# A nanobody at a helical face of a peroxiredoxin

The starting design was a nanobody (VHH) set against a largely helical face of its target, a peroxiredoxin from the TACK group. All structures and binding outcomes described here were predicted from modeled complexes, and none was measured.

Target sequence: MTIFVSRVCSEKVEKKNKLAIIAWSGTVDKLYPVAILSSAAAAGGWEVEVFFTFWGLNAIRKEMLNAPPKISADFAEYGPAVAQAIKQMNFPAWHELLRQAKAMGNVRVYACSTTMEMFGIKDKSALADFVDDVVGAATFLERAKDAAVTLFI

Starting nanobody: EVQLVESGGGLVQAGGSLRLSCAASGFTVSSSPMTWYRQAPGKEREWVAAIFPGFIINYADSVKGRFTISRDNSKNTVYLQMNSLKPEDTAVYYCNVIVKLPSGRYEKYWGQGTQVTVSS

Here is the predicted structure of the unmutated complex.
Amino acid sequence: MTIFVSRVCSEKVEKKNKLAIIAWSGTVDKLYPVAILSSAAAAGGWEVEVFFTFWGLNAIRKEMLNAPPKISADFAEYGPAVAQAIKQMNFPAWHELLRQAKAMGNVRVYACSTTMEMFGIKDKSALADFVDDVVGAATFLERAKDAAVTLFI
Amino acid sequence: EVQLVESGGGLVQAGGSLRLSCAASGFTVSSSPMTWYRQAPGKEREWVAAIFPGFIINYADSVKGRFTISRDNSKNTVYLQMNSLKPEDTAVYYCNVIVKLPSGRYEKYWGQGTQVTVSS
């Protein structure tokens, strides 16, 4: 009687050096992490996909980028101290840091089509010029499914 | 006028060390992303290390633990300290910067490169 040893292999889905971020939040205490992590990934040669939705999409409207930044309610009393620290460090604005990461060439930025309809935004001309495309959630999920790191912020 | 001048390359035995310098003019190194790249003969240019404003530093896997990127704001210079050098590290090393122009656009600038040769 011949004993066969069958190889039982769990096939592992291979992940790429890709960071995928859903940027849901619209306050600078949340948007700085989006920009900082995108910069770190771009510096490391990773692909970066950033999907702005809900309050994150609102924060990238041209008029909102020109307005004074908002901090989340949880940290409102620290707003002036944070603003002063950013000035003293000569730290770039979160959207400038994201533009720098994107200039490296591996960062793609998307706006959520459903959120644009919800907020009455007609097309991406109302949004920051670093937005590459307007897509739905399904399209983003396809872009994100092989990412080594996925974050919701 | 943005200029980058690399220096510090040369011939070194395997296991040795070199420090590369990228002297910058026309912009401030503390406010701009700066990157070291390298290109060996017959190969594509590959990134080695990057330093962004705000403490963001990252390294290629092939150099982690051996190379250290840093900057000296008083000298407006970025460094690449290369330790435990291997023959595979032989390449022309380039520094690169991304600078915001008065127009608001971001543009890349490259240095001329410095040769590093690691003998076995």

Numbering runs sequentially along each chain and follows no antibody scheme.

The binder's CDR2 and framework W47 covered an alanine-rich stretch of the target, from I36 to G45. Binder F52 bridged to another target helix at Q100, A101 and M104, while binder P53 and F55 reached target P92 and M89. CDR3 lay along that second helix, where binder K100 and Y106 both met target E96.

Each step altered the best design so far, called the parent. Changes always name binder residues.

Step 1. G54S/N58T/K100N altered a glycine grazing target F91, an asparagine hydrogen-bonded to the backbone of target A40, and a lysine salt-bridged to target E96. Grafting it onto the parent greatly loosened the predicted grip. No reliable pose emerged, though losing the charge pair was one plausible cost.

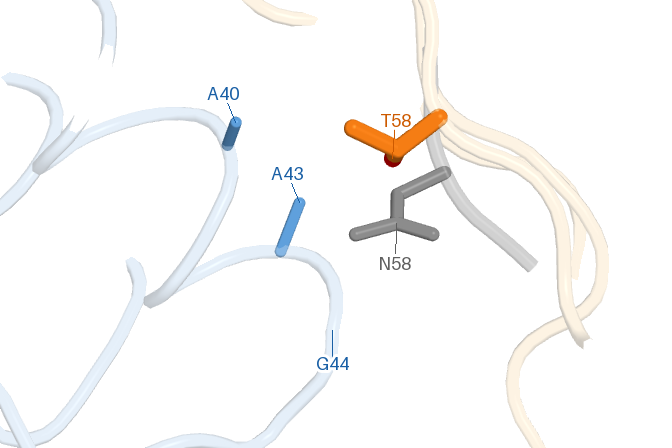
N58T, with the old side chain in gray, the new one in orange, and target A40, A43 and G44 in blue. Throughout, dashed lines are the polar contacts of just the one model drawn; the text counts only contacts that most of the models share.

Step 2. F52Q/P53Q/K100S replaced the ring between the target helices, the proline against target P92, and the lysine paired with target E96. Relative to the parent, it made a poorer predicted binder. The complex was uncertain, but polar side chains may have been ill suited to the nonpolar contacts of CDR2.

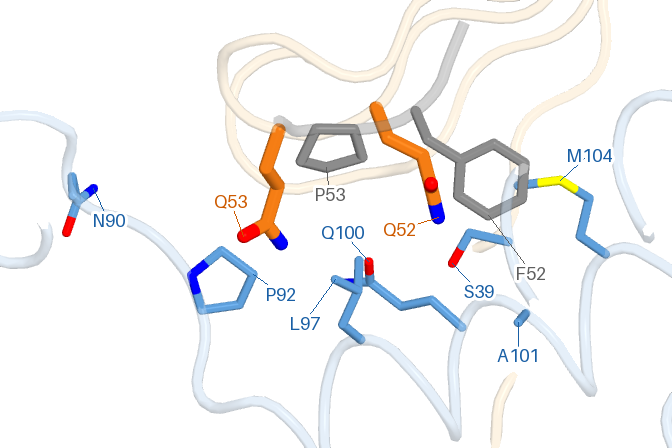
F52Q/P53Q near target S39, P92, Q100 and M104.

Step 3. A50L/I56N/K100N was tried where alanine met target A43, isoleucine met target I36, S39 and A40, and lysine met target E96. Modeled binding dropped sharply, with no dependable placement. Crowding by leucine and loss of the salt bridge were both possible causes.

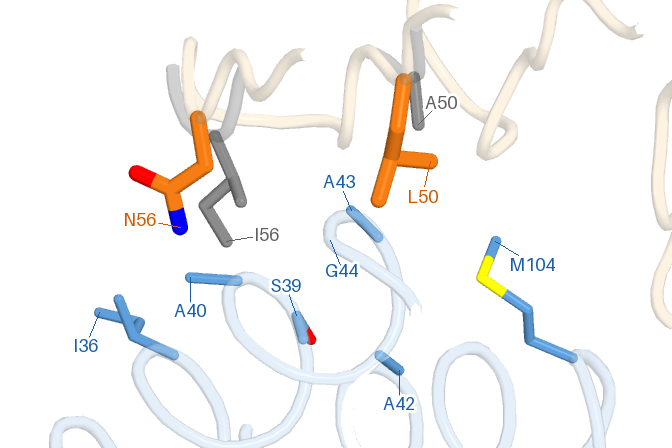
I56N/A50L laid onto the parent's pose, near target I36, S39, A40 and A43.

Step 4. P33Q/A50V/I98T changed residues resting, respectively, on target Q100, on A43, and on A103 and M104. Adding it to the parent weakened the expected grip considerably. The pose was unresolved, though threonine probably matched the nonpolar target A103 and M104 less well than isoleucine had.

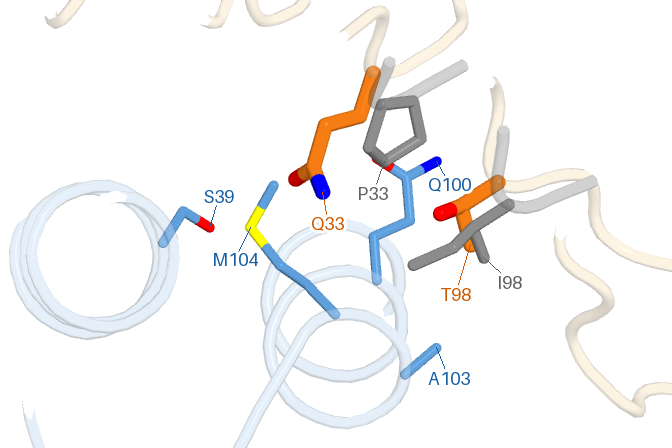
P33Q/I98T near target Q100, A103 and M104.

Step 5. K100L/K108Q replaced two CDR3 lysines, one paired with target E96 and the other lying against target M104. The variant was predicted to be a much poorer binder than the parent and could not be placed reliably. Leucine cannot form a salt bridge, a likely penalty, although its effect was not separated from that of K108Q.

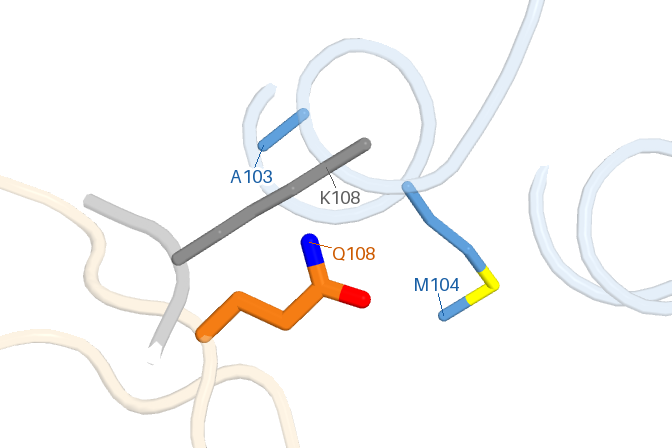
K108Q beside target A103 and M104.

Step 6. S31T/F52L/N58R was tried at a serine brushing target Q100, the ring spanning both target helices, and the asparagine bonded to target A40. Modeled binding rose greatly, and this became the parent. Binder T31 met target N90 and hydrogen-bonded through its own backbone to target Q100. Binder L52 retained target S39, A43 and M104, and R58 kept the bond to the target A40 backbone. Nearby, binder P33 gained target M104 and P53 gained target F91 and L97, while binder A50, F55 and I56 gave up some packing. The smaller leucine may have let the loops settle differently, but no change could be credited alone.

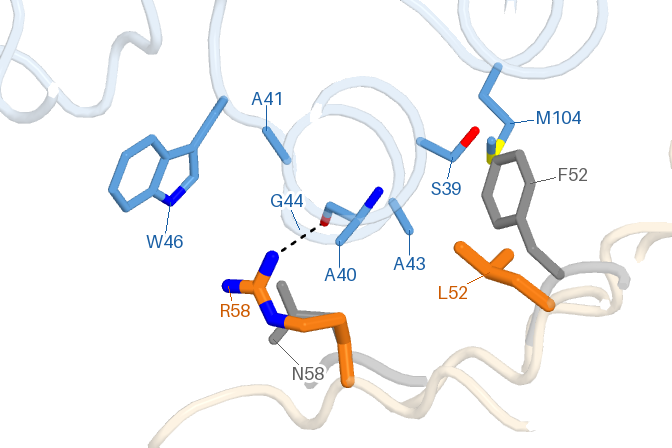
F52L/N58R near target S39, A40, A43 and M104.

Step 7. T31V/S32G/Y106P altered the threonine at target N90 and Q100, a serine skimming Q100, and the tyrosine lying on target R99 and Q100. Grafted onto the parent, it loosened the predicted grip severely and left no trustworthy pose. Proline removed a broad aromatic surface and may also have distorted CDR3.

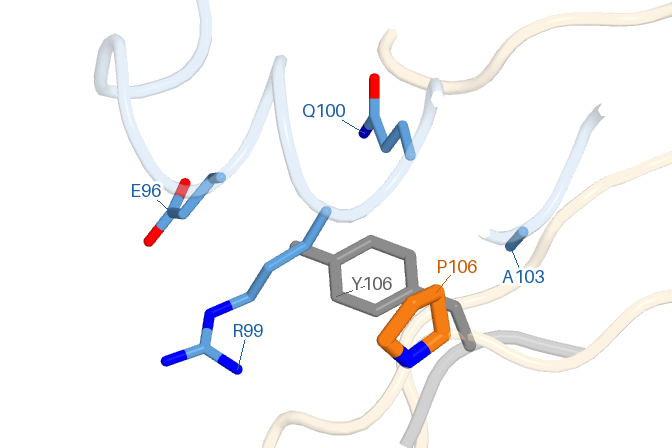
Y106P beside target E96, R99, Q100 and A103.

Step 8. L52F/R58G replaced the leucine against target S39, A43 and M104 and the arginine bonded to target A40. Relative to the parent, it made a poorer binder in the model. Phenylalanine recovered target Q100 and A101, but glycine only grazed target A43 and G44. Binder P33 lost target M104 and P53 lost target L97, while binder A50 and I56 gained packing. This partial return to the starting arrangement, together with the missing hydrogen bond, may explain the decline.

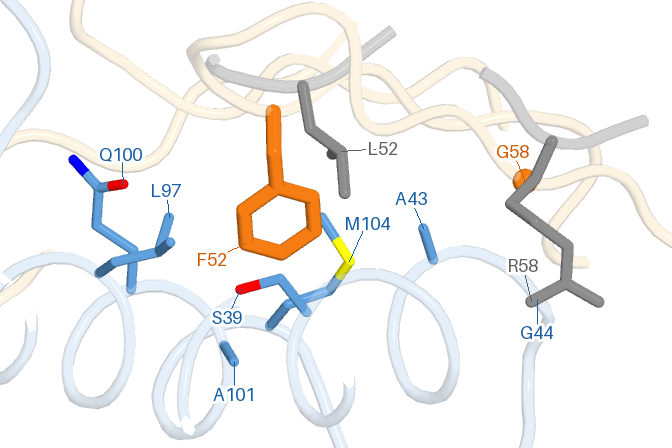
L52F/R58G near target S39, A43, G44, Q100 and M104.

Step 9. T31Y/R58L was tried where threonine met target N90 and Q100 and arginine bonded to target A40. Computed binding fell steeply. Tyrosine preserved the threonine's contacts, whereas leucine touched target A40 without a hydrogen bond. Losing that bond seemed the likelier cause, although binder P53 also left target F91. A bond gained between binder Y106 and target E96 did not compensate.

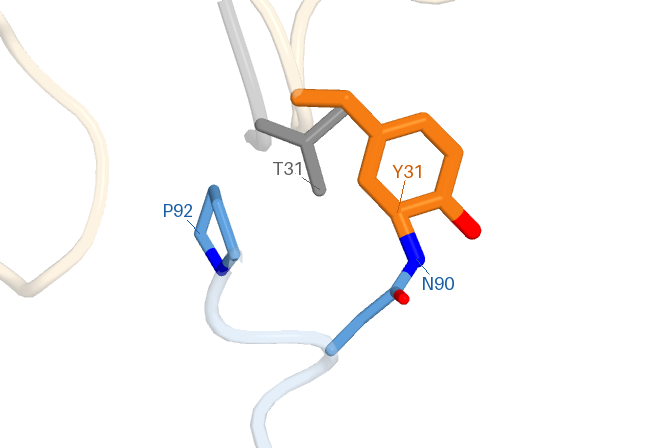
T31Y beside target N90 and P92.

Step 10. A50V/K100N changed an alanine now only brushing target A43 and the lysine paired with target E96. On the parent, it greatly weakened the predicted grip. Valine remained marginal, and asparagine merely skimmed target E96, R99 and Q100. Binder Y106 slid from target R99 and Q100 to A103, suggesting that the salt bridge had also helped to position CDR3.

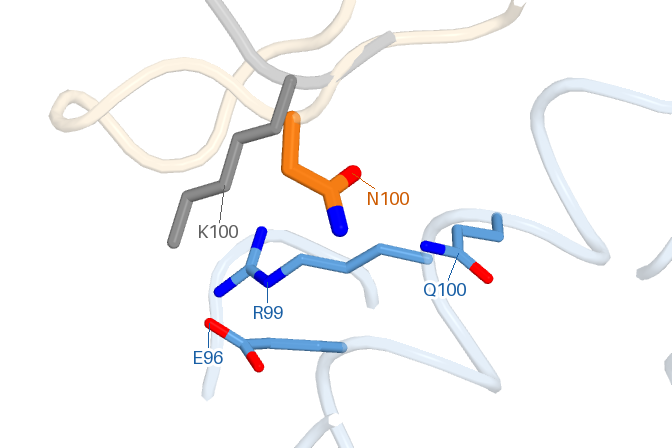
K100N beside target E96, R99 and Q100.

Step 11. G54H/Y106T replaced the glycine near target F91 and the tyrosine on target R99 and Q100. The result was a far poorer predicted binder than the parent, with no settled pose. Threonine probably lacked the ring's reach, and histidine may have strained CDR2.

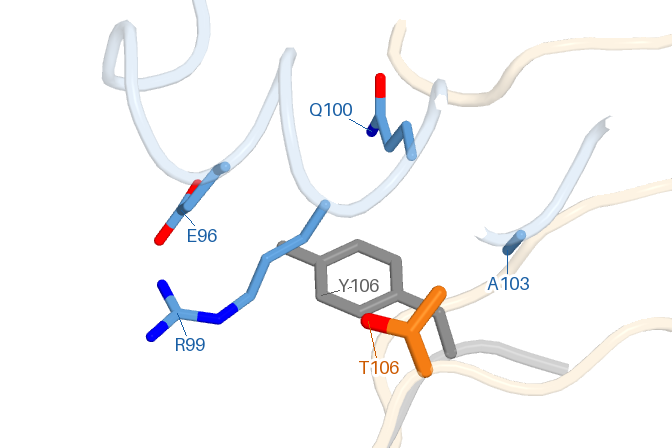
Y106T beside target E96, R99, Q100 and A103.

Step 12. P33E/I98R was tried where proline met target Q100 and M104 and isoleucine met target A103 and M104. Modeled binding dropped heavily. The geometry was uncertain, but burying charged groups against this largely nonpolar patch would probably be costly.

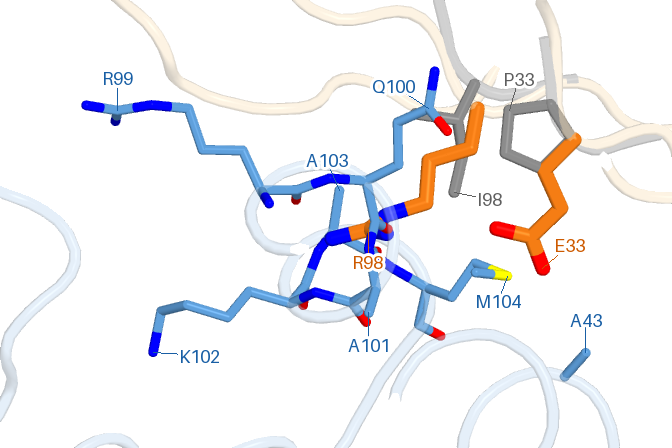
I98R/P33E laid onto the parent's pose, near target Q100, A103 and M104.

Step 13. S32N/I56T altered the serine grazing target Q100 and the isoleucine against target I36 and A40. Grafting it onto the parent improved the predicted grip, and both changes were carried forward. Asparagine still only brushed target Q100, threonine kept target A40 but not I36, and binder K108 left target M104. These contacts did not explain the gain.

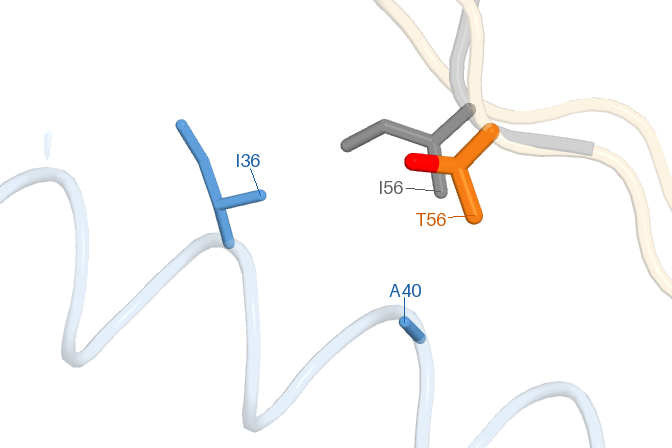
I56T beside target I36 and A40.

Step 14. A50S/L101G changed the alanine skimming target A43 and a CDR3 leucine with no lasting target contact. Relative to the parent, it made a better predicted binder, which became the new parent. The contacts stayed essentially the same and offered no explanation.

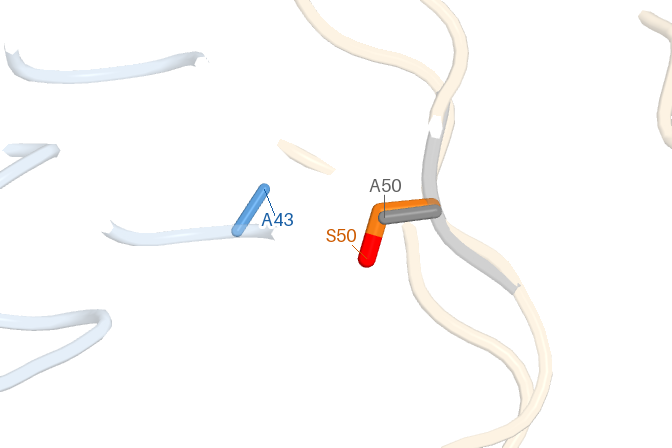
A50S beside target A43.

Step 15. P33G/Y106L was tried at the proline on target Q100 and M104 and at the tyrosine, which in this parent lay on target R99 and Q100 and hydrogen-bonded to E96. Computed binding fell sharply. Glycine scarcely reached target Q100, leucine met target R99 and A103, and binder K100 lost its salt bridge. The tyrosine may have supported that pairing, though the lost proline packing could also have mattered.

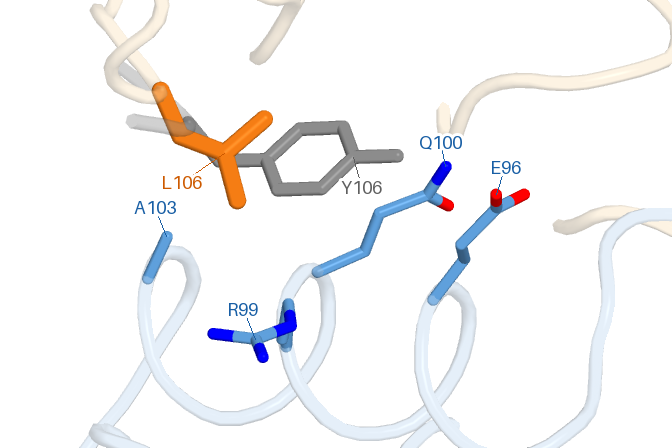
Y106L beside target E96, R99, Q100 and A103.

Step 16. T31S/L52I/Y106F altered the threonine at target N90 and Q100, the leucine at target S39, A43 and M104, and the tyrosine bonded to target E96. Added to the parent, it loosened the expected grip greatly. Serine hydrogen-bonded to the target N90 backbone, but isoleucine lost target A43, and phenylalanine kept the ring's packing without the bond to E96. The hydroxyl, the shape of the leucine, or both apparently mattered.

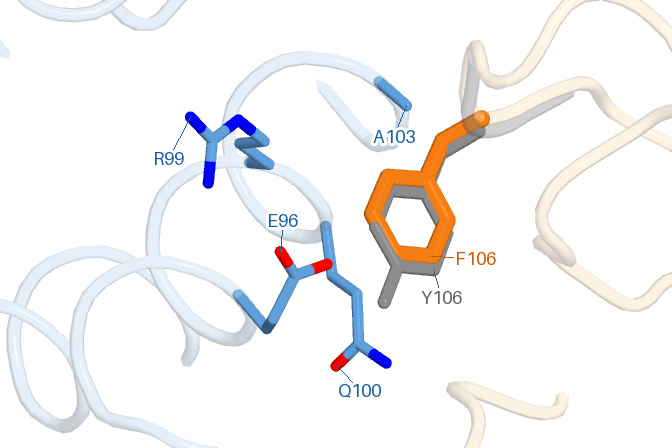
Y106F beside target E96, R99, Q100 and A103.

Step 17. N32D/L52S replaced the asparagine brushing target Q100 and the leucine between the target helices. Relative to the parent, it made a much poorer modeled binder. Aspartate stayed peripheral and serine held no steady contact, although binder W47 gained a bond to the target A43 backbone. Emptying the space between the helices was the likely cost.

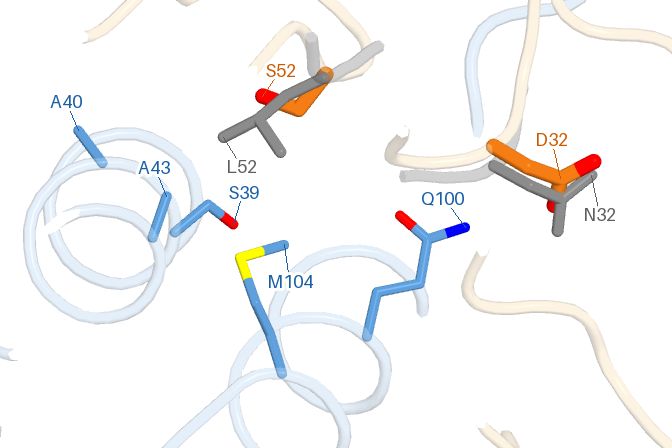
L52S/N32D near target S39, A43, Q100 and M104.

The best design came from step 14 and carried S31T/S32N/A50S/F52L/I56T/N58R/L101G. It was predicted to bind far better than the start, with a confidently modeled interface.

Final nanobody: EVQLVESGGGLVQAGGSLRLSCAASGFTVSTNPMTWYRQAPGKEREWVASILPGFTIRYADSVKGRFTISRDNSKNTVYLQMNSLKPEDTAVYYCNVIVKGPSGRYEKYWGQGTQVTVSS

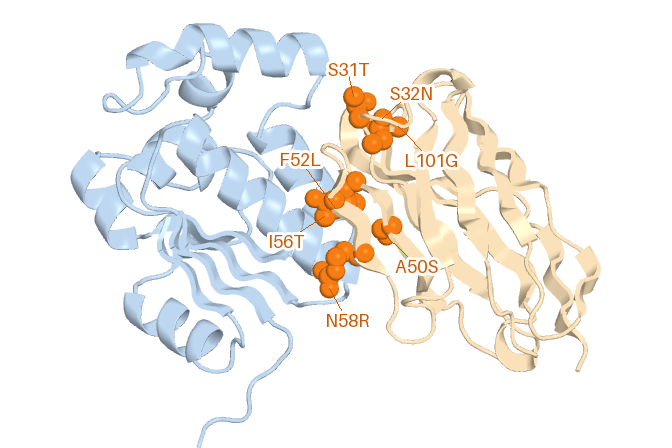
The final complex, with the target in pale blue, the binder in pale orange, and side chains that differ from the start as orange spheres.

The predictions favored a binder that held both target helices. At the center they favored leucine at binder position 52, against target S39, A43 and M104, together with arginine at 58 to hydrogen-bond to the target A40 backbone. Target E96 was best served by the charge of binder K100 and the hydroxyl of Y106, whose ring covered target R99 and Q100. Nonpolar binder P33 and I98 flanked target M104, while binder T31 and P53 met the target loop at N90 and P92. Small polar residues were accepted at binder positions 32, 50 and 56.

The predictions disfavored variants that removed the binder's charge at 100, replaced its tyrosine at 106 or arginine at 58, or put polar or charged side chains at 33, 52 or 98. Because every step combined changes, each of these preferences remains an inference.